Nanobody variants against a phage head-tail adaptor

This site on a phage head-tail adaptor poses a mixed chemical problem. Tryptophan, methionine and leucine offer nonpolar surface, but they lie among acidic side chains and polar backbone groups that are costly to shield from water unless they find hydrogen-bond partners.

Target sequence: MWNGSIQLGIQKEIQQNENGFEKKTYNFSEEIPAEIADTTRNDEMLGKQCGYQADISVAILSCNYHGESVFRDVATGDTYEVKRSYRTSKSMNVILTGERREHGKI

Starting nanobody (VHH): QLQLVESGGGLVQAGGSMRLSCAASGSTSDYAVGWHRQAPGKQRELVAAIINNNGSYDDSVKGRFTISRDNTKNTVYLQMNSLKVEDTAVYYCALGHDSYSPKMYWGQGTQVTVSS

Predicted structure:
């Protein structure tokens, strides 16, 4: 069941601020339907092997995904880095595994 | 078991329009519904899909194709406008109930041929 929605983030052009530090901001898409789920034990084990925390699992229609590196869960406002995407050529869906970003840091 | 029958395919000239139908033997309201196509020598690709009232499209057909469904008739439609020769393919209707399961219900396909 598609129980939630997300927005996909496209990074804006990177510009240095007045102090020369990199500033990253994102444009978020329109809301798209998603199935949001807890990560499985297998997701968590894979993340440990690959050096990331598997915090959330999201399934969306593959037509909606174009390799974006960030998504936001609309219901919570939390943002996540895409750490893994999985799709087969016959599936309608792509499954994203996200690592939660620190609050206020996209 | 849920059965799907596609119809509406055939021969059409480039620039023309065609509407495909996918009749299901039961309710489709709990499913994501997709139209896929397979051109000769290519892999089957998702062209359009719909969840609830939210339609999504491959970039190659965006603005030309519209997916819709009529839950009272258990039927999903693909309206294809401004058809191009490269749209020639066998078109398949598919339903997916669980977004994490690979289980999908497929139709037999309908041929669409676009002539120049």
């Amino acid at each position: 069941m598609w129980n939630g929605s997300i927005q996909l983030g496209i990074q804006k052009e990177i510009q240095q601020n007045e102090n020369g530090f990199e500033k990253k901001t994102y444009n978020f898409s329109e809301e798209i339907p998603a199935e949001i789920a807890d990560t499985t034990r297998n997701d968590e084990m894979l993340g440990k092997q690959c050096g990331y925390q598997a915090d959330i699992s999201v399934a969306i229609l593959s037509c909606n995904y174009h390799g974006e590196s960030v998504f936001r869960d609309v219901a919570t406002g939390d943002t996540y880095e895409v750490k893994r995407s999985y799709r087969t050529s016959k599936s309608m869906n792509v499954i994203l595994t996200g690592e939660r970003r620190e609050h206020g840091k996209i | 078991q849920l059965q799907l029958v596609e119809s509406g395919g055939g021969l059409v000239q480039a620039g023309g329009s065609m509407r495909l139908s996918c009749a299901a033997s039961g309710s489709t309201s709990d499913y994501a519904v997709g139209w896929h196509r397979q051109a000769p020598g290519k892999q089957r690709e998702l062209v359009a899909a719909i969840i609830n009232n939210n339609g999504s499209y491959d970039d190659s057909v965006k603005g030309r194709f519209t997916i819709s469904r009529d839950n009272t008739k258990n039927t999903v439609y693909l309206q294809m406008n401004s058809l191009k020769v490269e749209d020639t393919a066998v078109y398949y209707c598919a339903l997916g109930h669980d977004s994490y399961s690979p289980k999908m219900y497929w139709g037999q396909g309908t041929q669409v041929t676009v002539s120049s």

Residues are numbered sequentially along each chain, not by an antibody scheme. All structures and outcomes here are computed predictions of the interface, not measurements. Each variant is built on and compared with the reference, the best design so far, beginning with the starting nanobody.

1. What does Y100S in CDR3 do? Result: The variant is a poorer predicted binder and is set aside. Binder Tyr100 rests against target Glu35, Ala37, Ser57, Ala59 and Ile95, and hydrogen-bonds to Ser57 and to nearby strand backbone. With serine, no reliable binding arrangement emerges. Serine keeps a hydroxyl but probably lacks the necessary reach and surface.

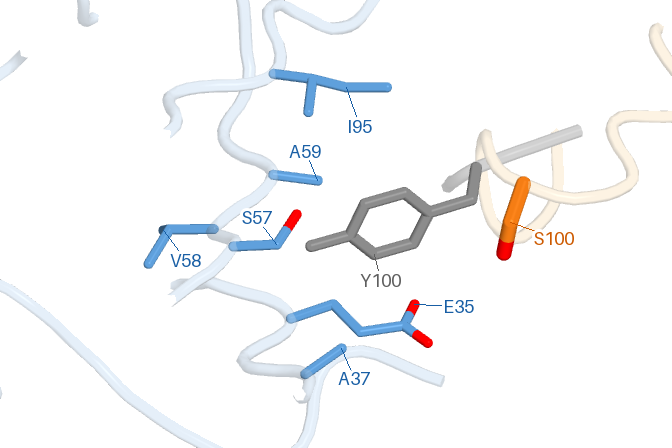
Y100S laid onto the reference pose, with the old side chain gray, the new one orange, and target Glu35, Ala37, Ser57, Val58, Ala59 and Ile95 blue. Here and below, any dashes link polar atoms that lie close in one sampled model; the text goes by what most predictions agree on, which may be fewer bonds.

2. How does A32D in CDR1 fare? Result: It ranks lower, so alanine stays. Binder Ala32 lies against target Trp2, whereas the aspartate variant cannot be placed with confidence. Burying a carboxylate beside that indole ring is plausibly costly.

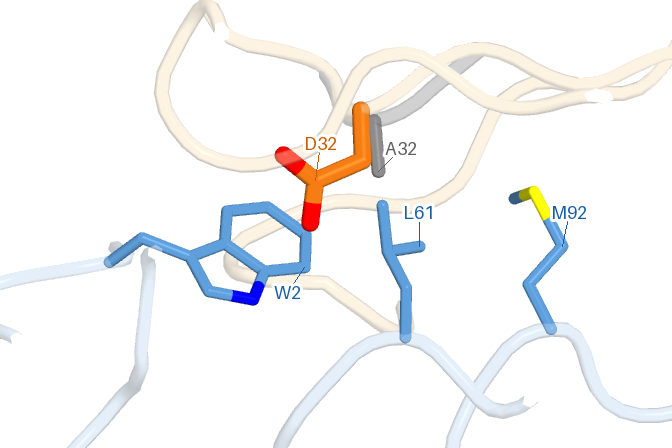
A32D laid onto the reference pose, with target Trp2, Leu61 and Met92.

3. What follows from Y31S in CDR1? Result: The edit is predicted to be advantageous and enters the reference. Both side chains only graze target Trp2, and binder Ser99 loses its hydrogen bond to target Glu35. These contacts do not explain the gain.

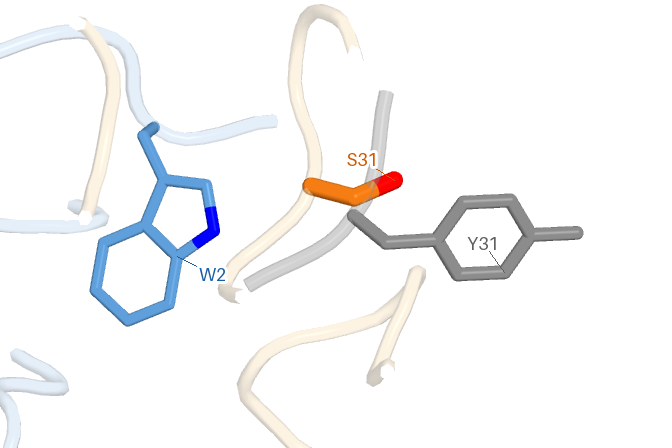
Y31S beside target Trp2.

4. How does S99T in CDR3 compare? Result: It ranks worse and is dropped. Like serine, threonine touches target Trp2 and Glu35 and makes a backbone hydrogen bond to target Asn93. It adds a hydrogen bond to Glu35, but binder Tyr100 loses one to the backbone of target Val58. The extra methyl group may nudge the loop out of position.

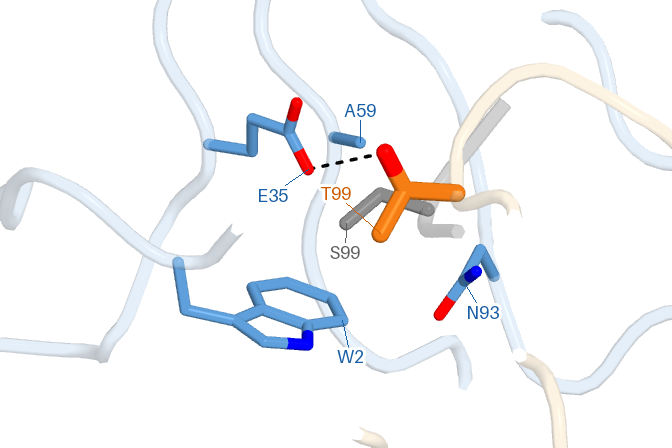
S99T with target Trp2, Glu35, Ala59 and Asn93.

5. What is the effect of L95F in CDR3? Result: The edit is predicted to be tolerated, with no clear gain, and leucine stays. Either residue makes only marginal contact with target Met92, so the ring appears to add little.

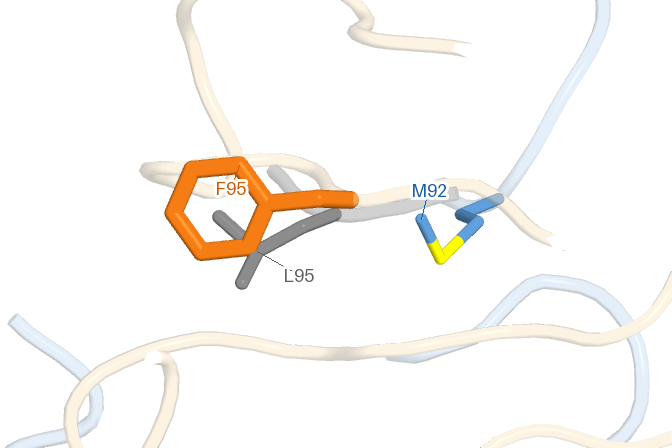
L95F beside target Met92.

6. Where does A94L in CDR3 rank? Result: It ranks far lower, leaving the reference unchanged. Binder Ala94 scarcely reaches target Met92, yet the leucine variant has no dependable pose. Losing so slight a contact is an unlikely cause, and leucine may instead crowd the base of the loop.

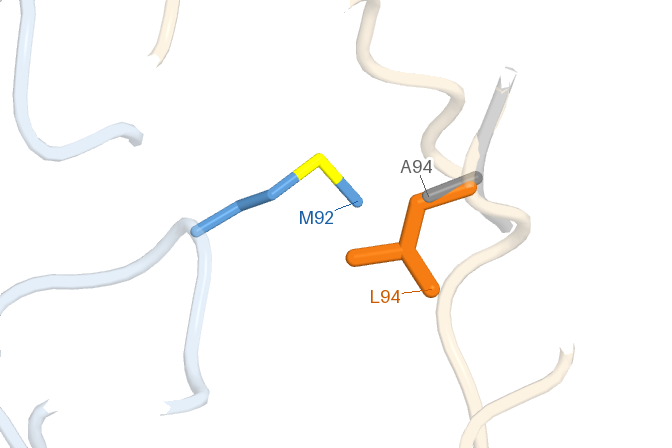
A94L laid onto the reference pose, with target Met92.

7. What happens with Y100N in CDR3? Result: The edit is predicted to diminish binding sharply, and tyrosine is kept. Binder Tyr100 covers the strand surface around target Ala37, Ala59 and Ile95 while hydrogen-bonding to Ser57 and the Val58 backbone. Asparagine, like serine, yields no trustworthy complex, suggesting that a short polar group cannot replace the phenol ring.

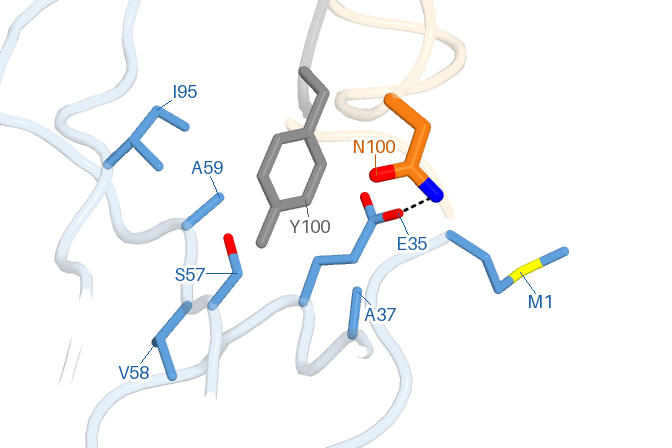
Y100N with target Met1, Glu35, Ala37, Ser57, Val58, Ala59 and Ile95.

8. How does the design respond to D30Y in CDR1? Result: It is a poorer predicted binder, so aspartate remains. In the reference, binder Asp30 only brushes target Met1 and Trp2. The tyrosine variant's placement is uncertain, and the contacts give no clear reason.

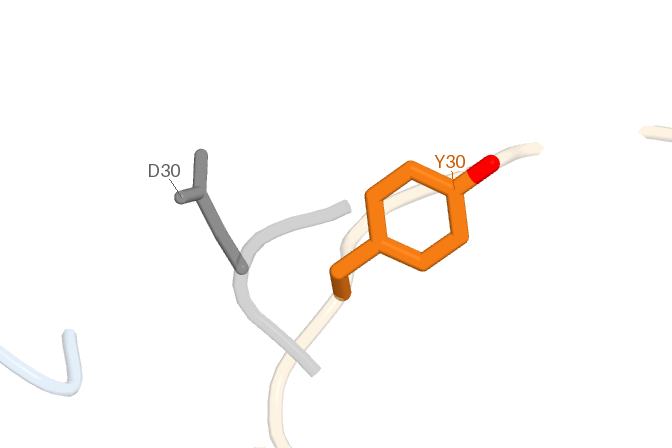
D30Y laid onto the reference pose, with no target residue close enough to be drawn.

9. What does S99A in CDR3 do? Result: The edit is predicted to boost binding and joins Y31S in the reference. Alanine keeps the contacts with target Trp2, Glu35 and Asn93 and adds a backbone hydrogen bond to Glu35. A small side chain with no hydroxyl to satisfy may settle more easily here, apparently outweighing the approach of binder Asp98 to the similarly charged Glu35.

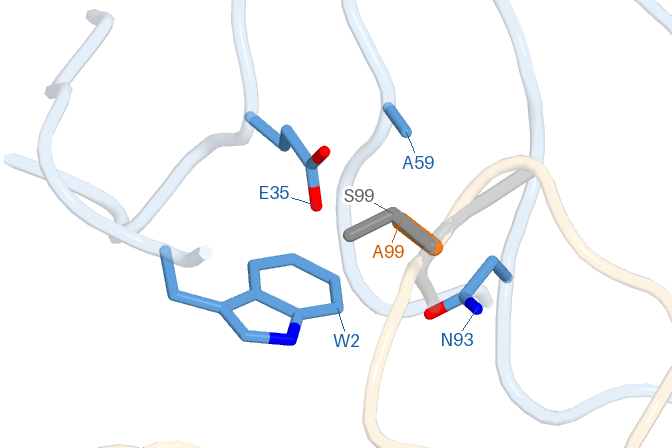
S99A with target Trp2, Glu35, Ala59 and Asn93.

10. How does Y57L in CDR2 fare? Result: It ranks about the same and is not carried forward. Binder Tyr57 only skims target Cys63, as does leucine, which fits a position at the rim of the interface.

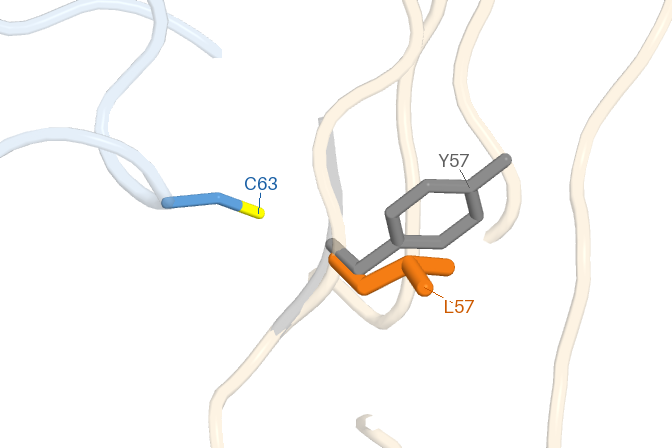
Y57L beside target Cys63.

11. What follows from Y57A at the same position? Result: The variant is a better predicted binder, making Y31S/Y57A/S99A the reference. Contact with target Cys63 stays minimal. Elsewhere, binder Ala32 now meets target Met92, and binder Ala99 trades its backbone hydrogen bond to target Asn93 for packing against it. Since leucine makes no difference, a larger cut in bulk may be what lets the nanobody reseat.

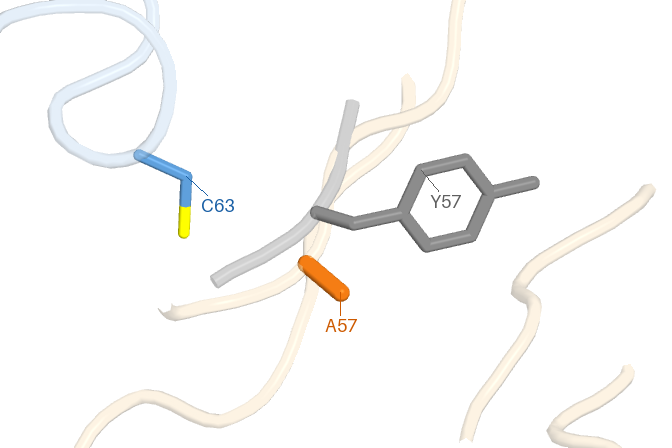
Y57A beside target Cys63.

12. Where does N54L in CDR2 rank? Result: It ranks lower, and asparagine stays. Both residues sit against target Pro33, but with leucine, binder Ala99 no longer packs against target Asn93. The cost may therefore come from a shift elsewhere in the interface.

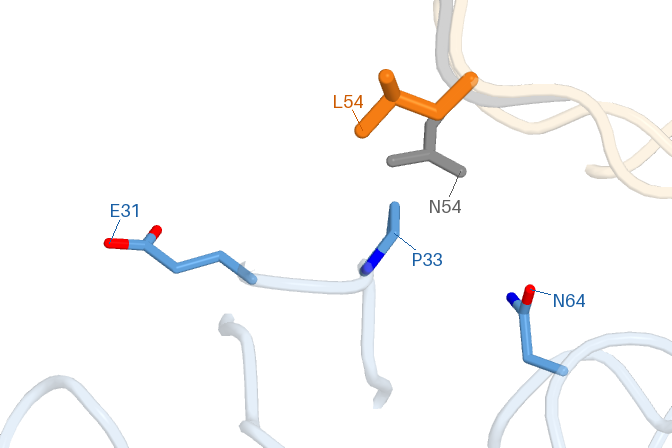
N54L with target Glu31, Pro33 and Asn64.

13. What is the effect of A99L in CDR3? Result: The edit is predicted to be highly damaging and is dropped. Leucine still touches target Glu35 and Asn93 but exchanges Trp2 for Ala59. Binder His36 loses contact with target Met92, and binder Tyr100 loses its hydrogen bond to the Ala59 backbone. The larger side chain seems to displace its surroundings.

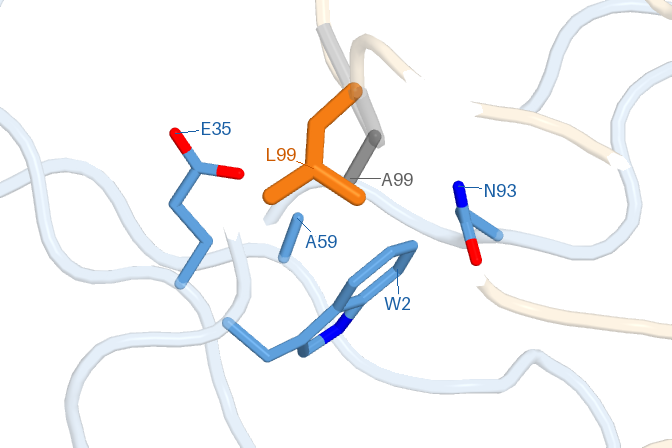
A99L with target Trp2, Glu35, Ala59 and Asn93.

14. How does A99S compare in the current reference? Result: It ranks far worse, so alanine is retained. Serine touches and hydrogen-bonds to target Glu35 but gives up Trp2 and Asn93, while binder Ala32 and His36 both part from target Met92. Binder Asp98 moves away from Glu35, yet that relief apparently cannot repay the lost packing.

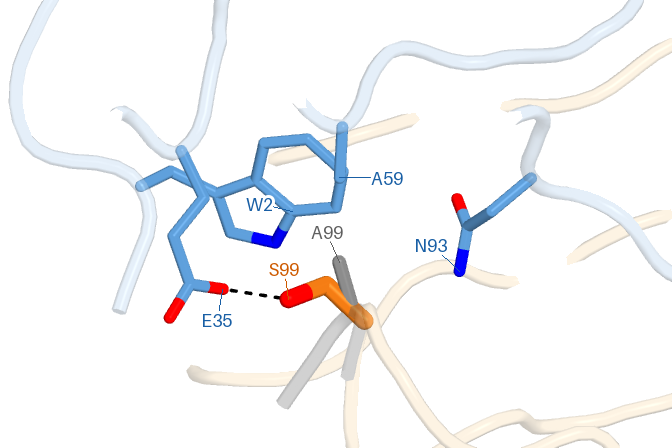
A99S with target Trp2, Glu35, Ala59 and Asn93.

15. What happens with A99N? Result: The variant is a much poorer predicted binder, and the reference stands. Alanine's fit against target Trp2, Glu35 and Asn93 gives way to an unreliable pose. Taken with serine, threonine and leucine, this suggests that the position needs a side chain both small and nonpolar.

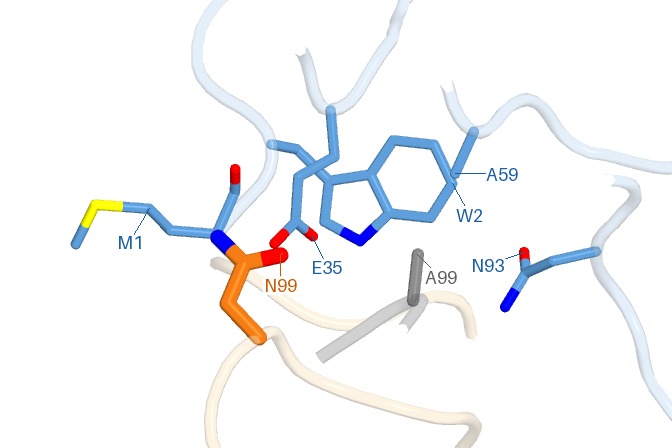
A99N laid onto the reference pose, with target Met1, Trp2, Glu35, Ala59 and Asn93.

16. What does A94V in CDR3 do? Result: It ranks about level with the reference and is not adopted. Valine packs against target Met92, which alanine hardly reaches. Binder Ala49 also gains contact with Met92 while binder His36 loses it, so the changes may cancel. There seems to be room for valine but not for the longer leucine.

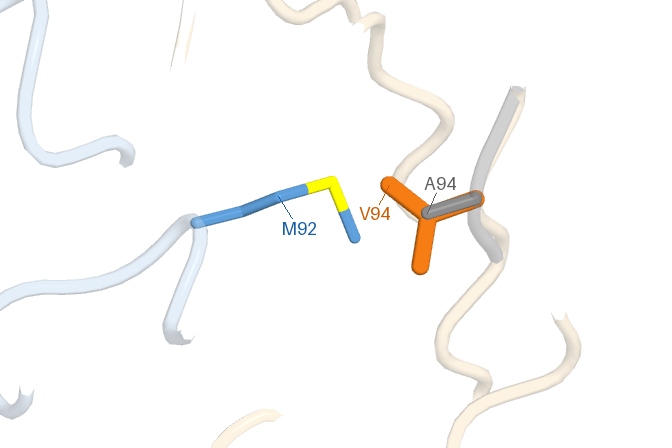
A94V beside target Met92.

The best design overall is Y31S/Y57A/S99A. It ranks far higher than the start, and its interface is predicted with moderate confidence.

Final sequence: QLQLVESGGGLVQAGGSMRLSCAASGSTSDSAVGWHRQAPGKQRELVAAIINNNGSADDSVKGRFTISRDNTKNTVYLQMNSLKVEDTAVYYCALGHDAYSPKMYWGQGTQVTVSS

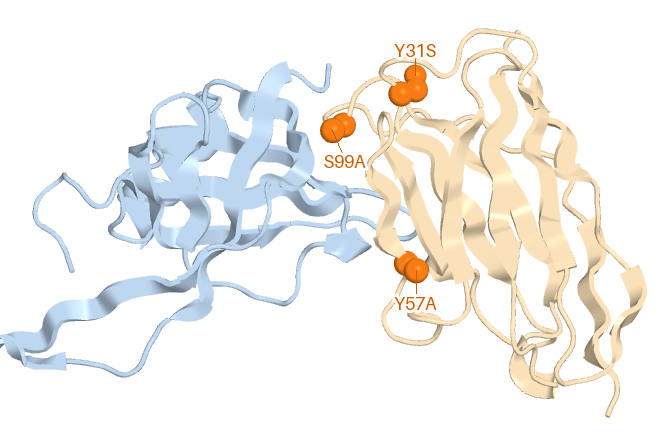
The final complex, with the target pale blue, the binder pale orange, and side chains that differ from the start as orange spheres.

The predictions favor a binder anchored by two CDR3 neighbors. Tyr100 supplies a broad ring and hydrogen bonds along target Ser57 to Ala59, while a small, nonpolar Ala99 fits among target Trp2, Glu35 and Asn93. In CDR1, Ala32 gives target Trp2 and Met92 an uncharged partner, and in CDR2, Asn54 is preferred to leucine beside target Pro33. Binder His36, Leu46, Ala49, Ile51 and Met104 cover the nonpolar surface around target Leu61 and Met92, and binder Ser56 and Asp59 hydrogen-bond to target Asn64 and His66 respectively, although no variant tests these positions.

At the binder's rim, the predictions favor serine at 31 and alanine at 57 over tyrosine. They argue against short polar residues at 100, added bulk or polarity at 99, aspartate at 32, tyrosine at 30 and leucine at 94, and against gaining a side-chain hydrogen bond to target Glu35 at the expense of the surrounding fit.